# Reshaping an antibody Fv against a Bacillota molecular chaperone

The target is a molecular chaperone from Bacillota, possibly just one domain of it: MKLSKYEKETIILTNEEDRYYSVYTFNQGLQKRLKNFAERYPECCYLSNSTKEGSETYIIQKGRLSLNLRPPYAKERIQKALETIQMAREEKSKGS

The starting Fv, numbered sequentially along its heavy chain (HC) and light chain (LC), is: VH: QVQLVQSGAEVKKPGASVKVSCKASGYTKSYYFMHWVRQAPGQGLEWMGETLFGSRRLTYNEKFKGKATMTRDTSTSTAYMELSSLRSEDTAVYYCTIRDFVNEDKLYWGQGTLVTVSS VL: DIVMTQTPLSLSVTPGQPASISCRSSQSLLGKDGDDNLEWYLQKPGQSPKLLIYKASNRESGVPDRFSGSGSGTDFTLKISRVEAEDVGVYYCFQFYSLPATFGQGTKLEIK

Backbone model:
Amino acid sequence: MKLSKYEKETIILTNEEDRYYSVYTFNQGLQKRLKNFAERYPECCYLSNSTKEGSETYIIQKGRLSLNLRPPYAKERIQKALETIQMAREEKSKGS
Amino acid sequence: QVQLVQSGAEVKKPGASVKVSCKASGYTKSYYFMHWVRQAPGQGLEWMGETLFGSRRLTYNEKFKGKATMTRDTSTSTAYMELSSLRSEDTAVYYCTIRDFVNEDKLYWGQGTLVTVSS
Amino acid sequence: DIVMTQTPLSLSVTPGQPASISCRSSQSLLGKDGDDNLEWYLQKPGQSPKLLIYKASNRESGVPDRFSGSGSGTDFTLKISRVEAEDVGVYYCFQFYSLPATFGQGTKLEIK
């Protein structure tokens, strides 16, 4: 059976009692990273399930998976970037 | 203690529809697989489809697309399967099951719902 | 679709004697994790199916040790070392490794 892109989910599941995350994913980039990590550190991460449709589930100890939050670009940084582009355009039209 | 309680037996005429319910009690996790399985009288088990609770994923066996519609009410922890345009060959016991999302060897079966289609 | 073929479809056994049921899948059930994605169920008369064996060879909690599963890839066997009267019912192999999930035809076990 062929799954759509919408159906090819990534689910990271844990709770406050468990000492691990369950990472269920169809994302091949994440699968490659998890596979490499599990091969190097089998005591911390392992493949627990896979399906023919291409999902893989990894169990990874808490503390080994970090979820980083990146702030959006500040409005001031965006405005400065636009001003820089504007100035470059004006310099090009004068003598470049 | 996990229990899946299904709605009672139904007797329907050809052309009608029926909605079988499956209520989970004692199962507190938000992510799990719900499967529907049917068994015609004297016949084997047949997988109809699955819902992944916690996501929007629904997967139907192609044989039952257009016949069966799986829905749910998360506020009551109840799943539904509606069968439309009933025919005599839709007479069967319909089971729901839960399979734990993380520990797939943990599963629970409902008691089954007999749907009889006769004129 | 993965077709699951059980043999025999019916089995009549004297109490205390062994029984063996074969299940063959049309495609390999061996996952990347090294586990075979094959389950065995027993449906006793008038009851819902009950899981006996998961991942081809692991007994579910509460299942007597006279039940054992073996095999890999496409060929699997359920064995009952000493059949008891309570073992009467229909045995199914099942896979949900590939969608759609599929059952074997069932093997009816009876006591002579």
């Amino acid at each position: 059976m062929k799954l759509s892109k919408y159906e090819k989910e990534t689910i990271i599941l844990t709770n406050e009692e468990d000492r691990y995350y369950s990472v269920y994913t169809f994302n091949q980039g994440l699968q490659k990273r998890l596979k490499n990590f599990a091969e190097r550190y089998p005591e911390c991460c392992y493949l627990s399930n896979s399906t023919k449709e291409g999902s893989e589930t990894y169990i990874i100890q808490k503390g080994r998976l970090s979820l980083n939050l990146r702030p959006p670009y500040a409005k001031e940084r965006i405005q400065k970037a636009l001003e820089t582009i504007q100035m470059a355009r004006e310099e090009k039209s004068k003598g470049s | 203690q996990v229990q899946l309680v299904q709605s009672g037996a139904e007797v329907k005429k050809p052309g009608a529809s029926v909605k079988v319910s499956c209520k989970a009690s004692g199962y507190t996790k938000s992510y799990y697989f719900m499967h529907w399985v049917r068994q015609a009288p004297g016949q084997g088990l047949e997988w109809m489809g699955e819902t992944l609770f916690g996501s929007r994923r629904l997967t139907y066996n192609e044989k039952f697309k257009g016949k069966a519609t799986m829905t749910r009410d998360t506020s009551t922890s109840t799943a539904y399967m509606e069968l439309s345009s009933l025919r005599s060959e839709d007479t069967a016991v319909y089971y729901c099951t839960i399979r734990d999302f993380v520990n797939e060897d943990k599963l629970y079966w409902g008691q089954g719902t007999l749907v009889t289609v006769s004129s | 679709d993965i077709v699951m073929t059980q043999t025999p479809l019916s089995l009549s056994v004297t109490p205390g004697q062994p029984a063996s049921i074969s299940c063959r899948s049309s495609q390999s059930l061996l996952g990347k994790d090294g586990d075979d994605n094959l389950e065995w169920y027993l449906q006793k008369p008038g009851q819902s199916p009950k899981l006996l064996i998961y991942k081809a060879s692991n007994r579910e909690s509460g299942v007597p040790d006279r039940f054992s599963g073996s095999g890999s890839g496409t060929d699997f066997t359920l064995k009952i070392s000493r059949v008891e009267a309570e073992d009467v019912g229909v045995y199914y192999c099942f896979q949900f490794y590939s969608l759609p999930a599929t059952f074997g035809q069932g093997t009816k076990l009876e006591i002579k």

Nothing here has been measured at the bench; the structures and all effects on binding are computed predictions.

## CDR-H2 at the target helix

The first candidate is HC R56I, replacing an arginine that rests against the target's helical Y6. After this substitution, the binder is predicted to bind about as before, so the starting design remains the baseline. Isoleucine keeps the Y6 contact, suggesting that it needs no positive charge. Elsewhere, LC D33 stops packing against target N49.

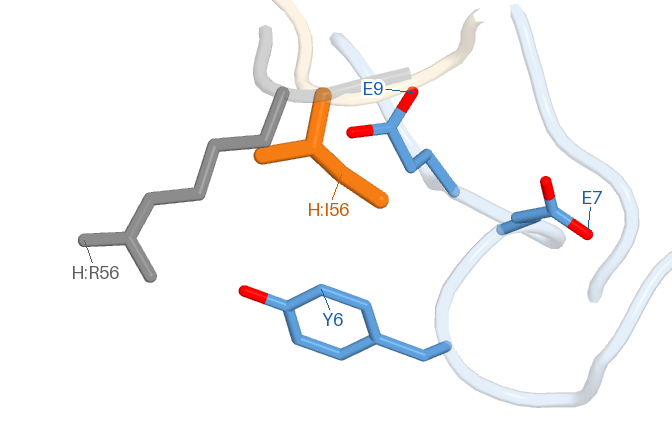
HC R56I is shown with the old side chain in gray, the new one in orange, and target Y6, E7 and E9 in blue. Throughout, dashed lines are the polar contacts of just the one model drawn; some don't hold up in repeat predictions, and the text doesn't count them.

## CDR-L3 and the heavy-chain loops

Next, HC L58I comes with LC Y97G. The leucine only grazes target E7, whereas the tyrosine lies along target S50, T51 and K52 and makes a backbone-to-backbone hydrogen bond with K52. When you put both into the binder, predicted affinity falls. No reliable pose emerges, but glycine would remove the ring's packing surface and could loosen the loop.

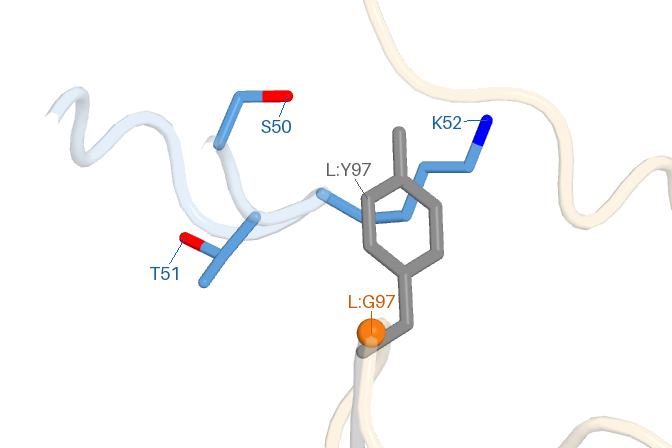
LC Y97G is shown beside target S50, T51 and K52.

At the same positions, HC L58M and LC Y97L replace the leucine near target E7 and the ring along target S50 to K52. The binder is expected to lose affinity relative to the baseline. Again the pose is uncertain. Leucine may be a poor stand-in for a flat ring, although the HC substitution could also be responsible.

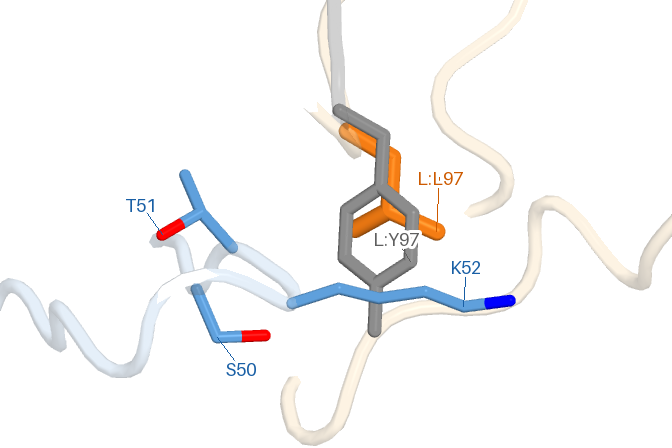
LC Y97L is shown beside target S50, T51 and K52.

HC F101Y adds a hydroxyl to a CDR-H3 ring sitting on the target's strand residues I11, L13 and Y24. Its partner, LC L99T, replaces a leucine that packs against target M1 and E53 and bonds to both through its backbone. Swapped into the baseline, the pair impairs modelled binding. Without a dependable pose I can only suspect the cost of burying hydroxyls where nonpolar groups fit.

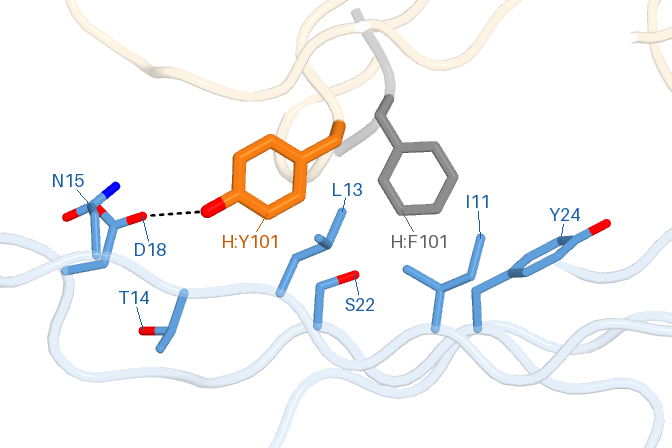
HC F101Y is shown with target residues including I11, L13, S22 and Y24.

The next candidate combines HC Y31F and F33Y in CDR-H1 with LC L99F and P100E. HC Y31 covers target I11 and L13, HC F33 has no stable contact, LC L99 meets target M1 and E53, and LC P100 brushes M1. After these substitutions, computed affinity is higher, and this becomes the baseline.

LC F99 gives up the backbone bond to target M1 but reaches L3, F26 and T51 while holding E53, and LC E100 packs against M1. HC F31 keeps its partners and HC Y33 grazes target Y24. Hydrogen bonds from HC R57 to target Y24 and LC K55 to target N49 disappear. The broader packing of LC F99 is a tempting explanation, but no candidate isolates it.

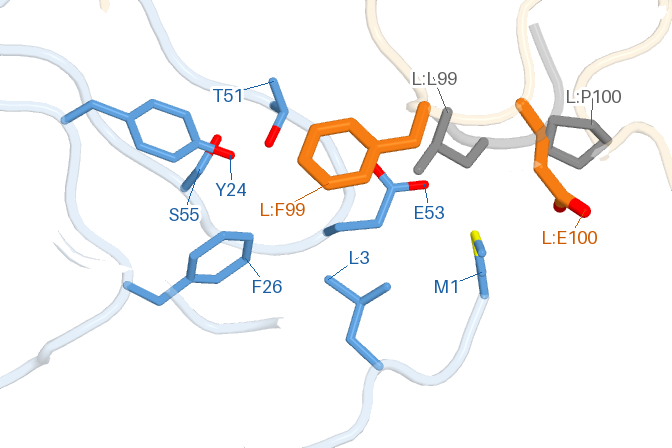
LC L99F and P100E are shown with target residues including M1, L3, F26, T51 and E53.

Now LC D33N and S98D accompany the reversions LC F99L and E100P. LC D33 lies on target L47, S48 and N49, while LC S98 touches target K52 and hydrogen-bonds to E53; the other two hold the contacts just described. The binder is predicted to bind more loosely. The old bonds to target M1, Y24 and N49 return, and LC N33 bonds to the backbone of target S48. However, the ring's packing is gone and LC D98 puts a negative charge beside target E53, which together probably outweigh those bonds.

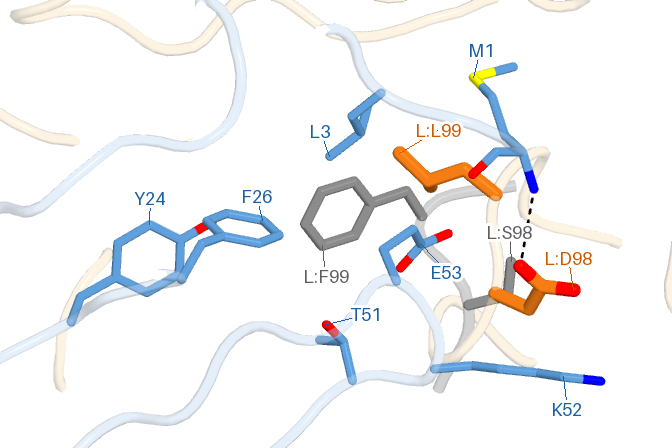
LC F99L and S98D are shown with target residues including M1, L3, F26, K52 and E53.

HC L52S, S55A and R57N arrive with LC F99K. Beforehand, HC L52 skims target I11, HC S55 hydrogen-bonds to target E9, HC R57 lightly touches E9 and Y24, and LC F99 nestles against target L3, F26, T51 and E53. With all four in the binder, predicted affinity falls sharply. HC N57 takes over bonding to E9 and LC K99 bonds to Y24, but packing against L3, F26 and T51 vanishes, and HC F31 leaves I11. Trading nonpolar burial for polar contacts is the likely cost.

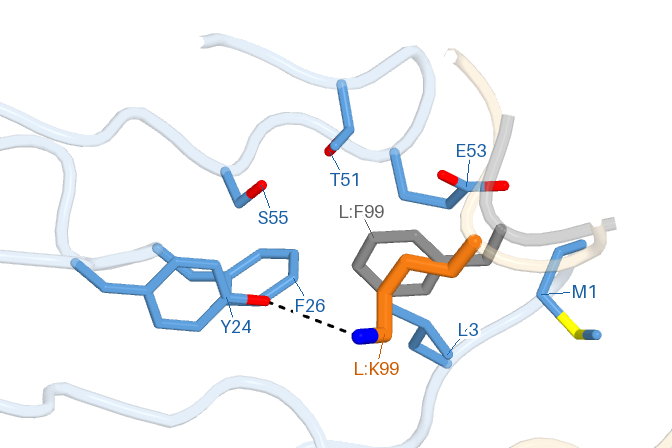
LC F99K is shown with target residues including L3, Y24, F26, T51 and E53.

## The target helix and the K52–E53 loop

HC R56I now returns on the current baseline, where the arginine leans on target Y6 and its backbone bonds to target E9. The binder is expected to gain affinity, and the substitution is carried forward. Isoleucine preserves both contacts and adds packing against target E7, while LC F99 picks up target M1. The same substitution was neutral earlier, so its value apparently depends on how the rest of the Fv is seated.

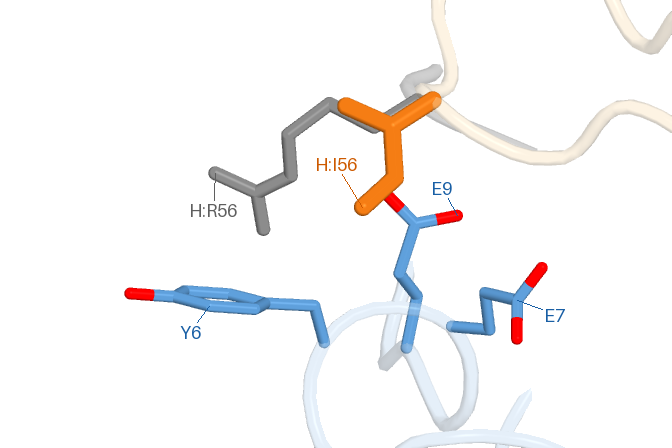
HC R56I is shown beside target Y6, E7 and E9.

LC S98R replaces the serine that touches target K52 and hydrogen-bonds to E53. Swapped into the baseline, it severely impairs modelled binding, and the complex cannot be placed with confidence. Arginine might seem a natural partner for E53, but it is bulky and would also neighbor the positive K52. The site seems to prefer a small, neutral side chain.

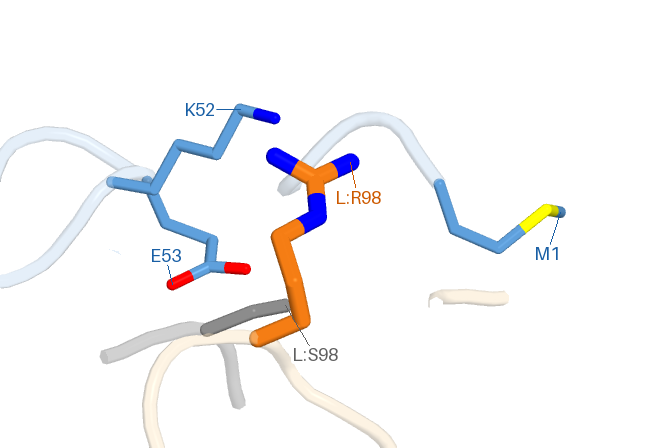
LC S98R is shown beside target M1, K52 and E53.

LC Y97A and F99I remove two rings, the first along target S50 to K52 and the second against target M1, L3, F26, T51 and E53. Afterward, computed affinity is lower. Both backbone hydrogen bonds survive, but alanine loses the packing and isoleucine reaches only T51 and E53. Target K52 also exchanges its bond with LC Q27 for one with the LC S28 backbone. Backbone bonds alone apparently cannot make up for the lost aromatic surface.

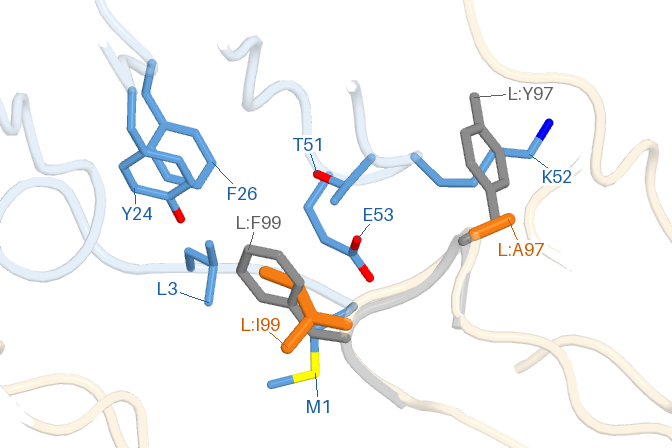
LC F99I and Y97A are shown with target residues including L3, F26, T51, K52 and E53.

## The target strands and their margins

The next pair is HC G54Y and E104L. The glycine has no lasting target contact, while the glutamate packs against and hydrogen-bonds to target N49. After these substitutions, the binder is predicted to bind tighter, and both join the baseline. HC L104 stays on N49 without the bond, HC Y54 makes no stable contact, and HC L52 now settles against target Y24. Leucine may be cheaper to desolvate than glutamate, or replacing glycine may steady CDR-H2; the contacts do not decide it.

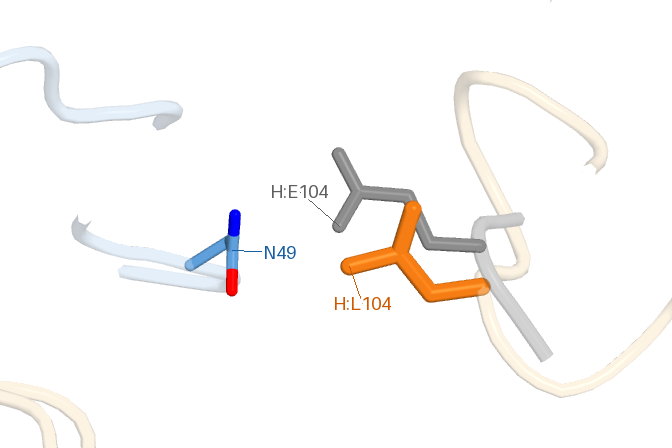
HC E104L is shown beside target N49.

HC Y33T and T59Y come with LC D33E and S98G. In that order, the old residues graze target Y24, touch M1, lie along L47 to N49, and engage K52 and E53. When you put these into the binder, predicted affinity falls. HC Y59 does reach target L3, and LC E33 hydrogen-bonds to target S50. But LC G98 loses the E53 bond, HC F31 and L52 come off target I11 and Y24, and HC I56 shifts its packing from target E7 to E9. Those losses presumably exceed the gains.

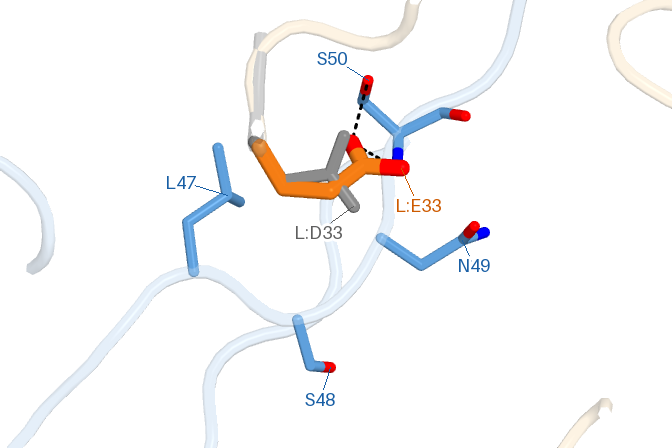
LC D33E is shown beside target L47, S48, N49 and S50.

HC L52D and LC N37P replace the leucine on target Y24 and a CDR-L1 asparagine bonded to target N49. The binder is expected to show a large loss in affinity relative to the baseline. There is no trustworthy pose, and either substitution could be at fault: aspartate puts charge at a packing site, while proline removes the bonding amide and may distort its loop.

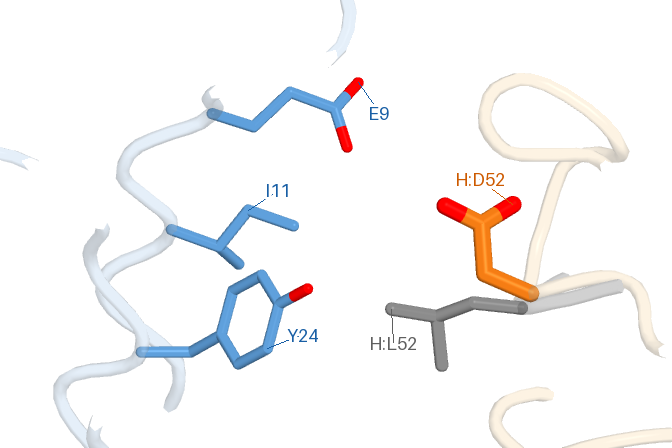
HC L52D, laid onto the earlier design's pose, is shown beside target E9, I11 and Y24.

HC I56T and LC Y97H alter the isoleucine on target Y6 and E7 and the tyrosine along target S50 to K52. Introduced into the baseline, they weaken modelled binding. Threonine adds a hydrogen bond to target E9 but gives up the helix packing, histidine no longer covers S50, and HC L52 slips off target Y24. Once more, a new polar bond seems not to repay lost packing.

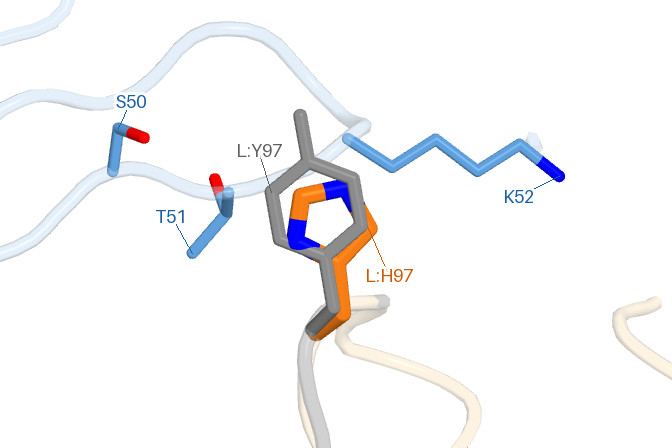
LC Y97H is shown beside target S50, T51 and K52.

HC D105E lengthens a CDR-H3 aspartate that has no persistent contact with the target. Afterward, computed affinity is about the same, and the baseline stands. Glutamate finds no partner either, which probably explains the indifference.

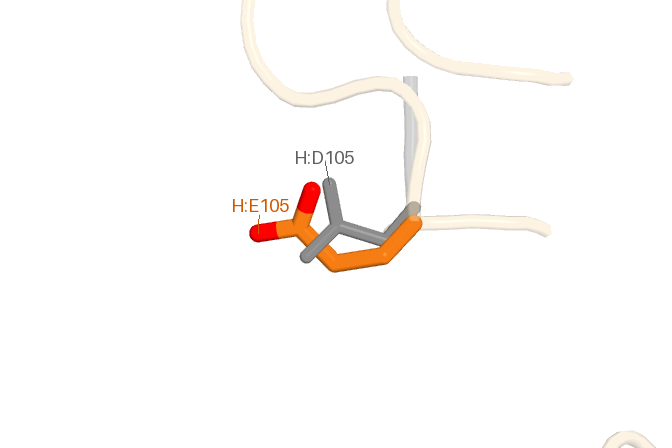
HC D105E is shown with no target residue near enough to draw.

## The whole interface

The best design carries HC Y31F, F33Y, G54Y, R56I and E104L with LC L99F and P100E. It is predicted to bind far better than the start, though confidence in its modelled interface is only moderate.

Its sequence is: VH: QVQLVQSGAEVKKPGASVKVSCKASGYTKSFYYMHWVRQAPGQGLEWMGETLFYSIRLTYNEKFKGKATMTRDTSTSTAYMELSSLRSEDTAVYYCTIRDFVNLDKLYWGQGTLVTVSS VL: DIVMTQTPLSLSVTPGQPASISCRSSQSLLGKDGDDNLEWYLQKPGQSPKLLIYKASNRESGVPDRFSGSGSGTDFTLKISRVEAEDVGVYYCFQFYSFEATFGQGTKLEIK

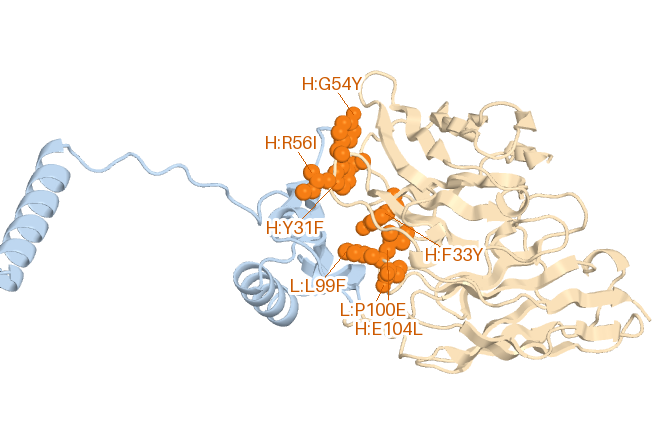
The final complex is shown with the target in pale blue, the binder in pale orange, and side chains that differ from the start as orange spheres.

The predictions favor a CDR-L3 with two aromatic residues around a small polar one: LC Y97 along target S50 to K52, LC S98 bonded to target E53, and LC F99 against target L3 and F26. On the heavy chain they favor nonpolar side chains, with HC F31, L52 and F101 covering the target's I11, L13 and Y24 patch, HC I56 on its helix, and HC L104 on its N49. Polar contacts retained from the start include HC S55 with target E9 and the salt bridge from LC K32 to target E56.

They argue against shrinking the CDR-L3 rings, placing charge or bulk at LC 98, and sacrificing packing for extra hydrogen bonds. Since most substitutions travel in groups, the best-isolated preferences are serine over arginine at LC 98 and, in a suitable background, isoleucine over arginine at HC 56.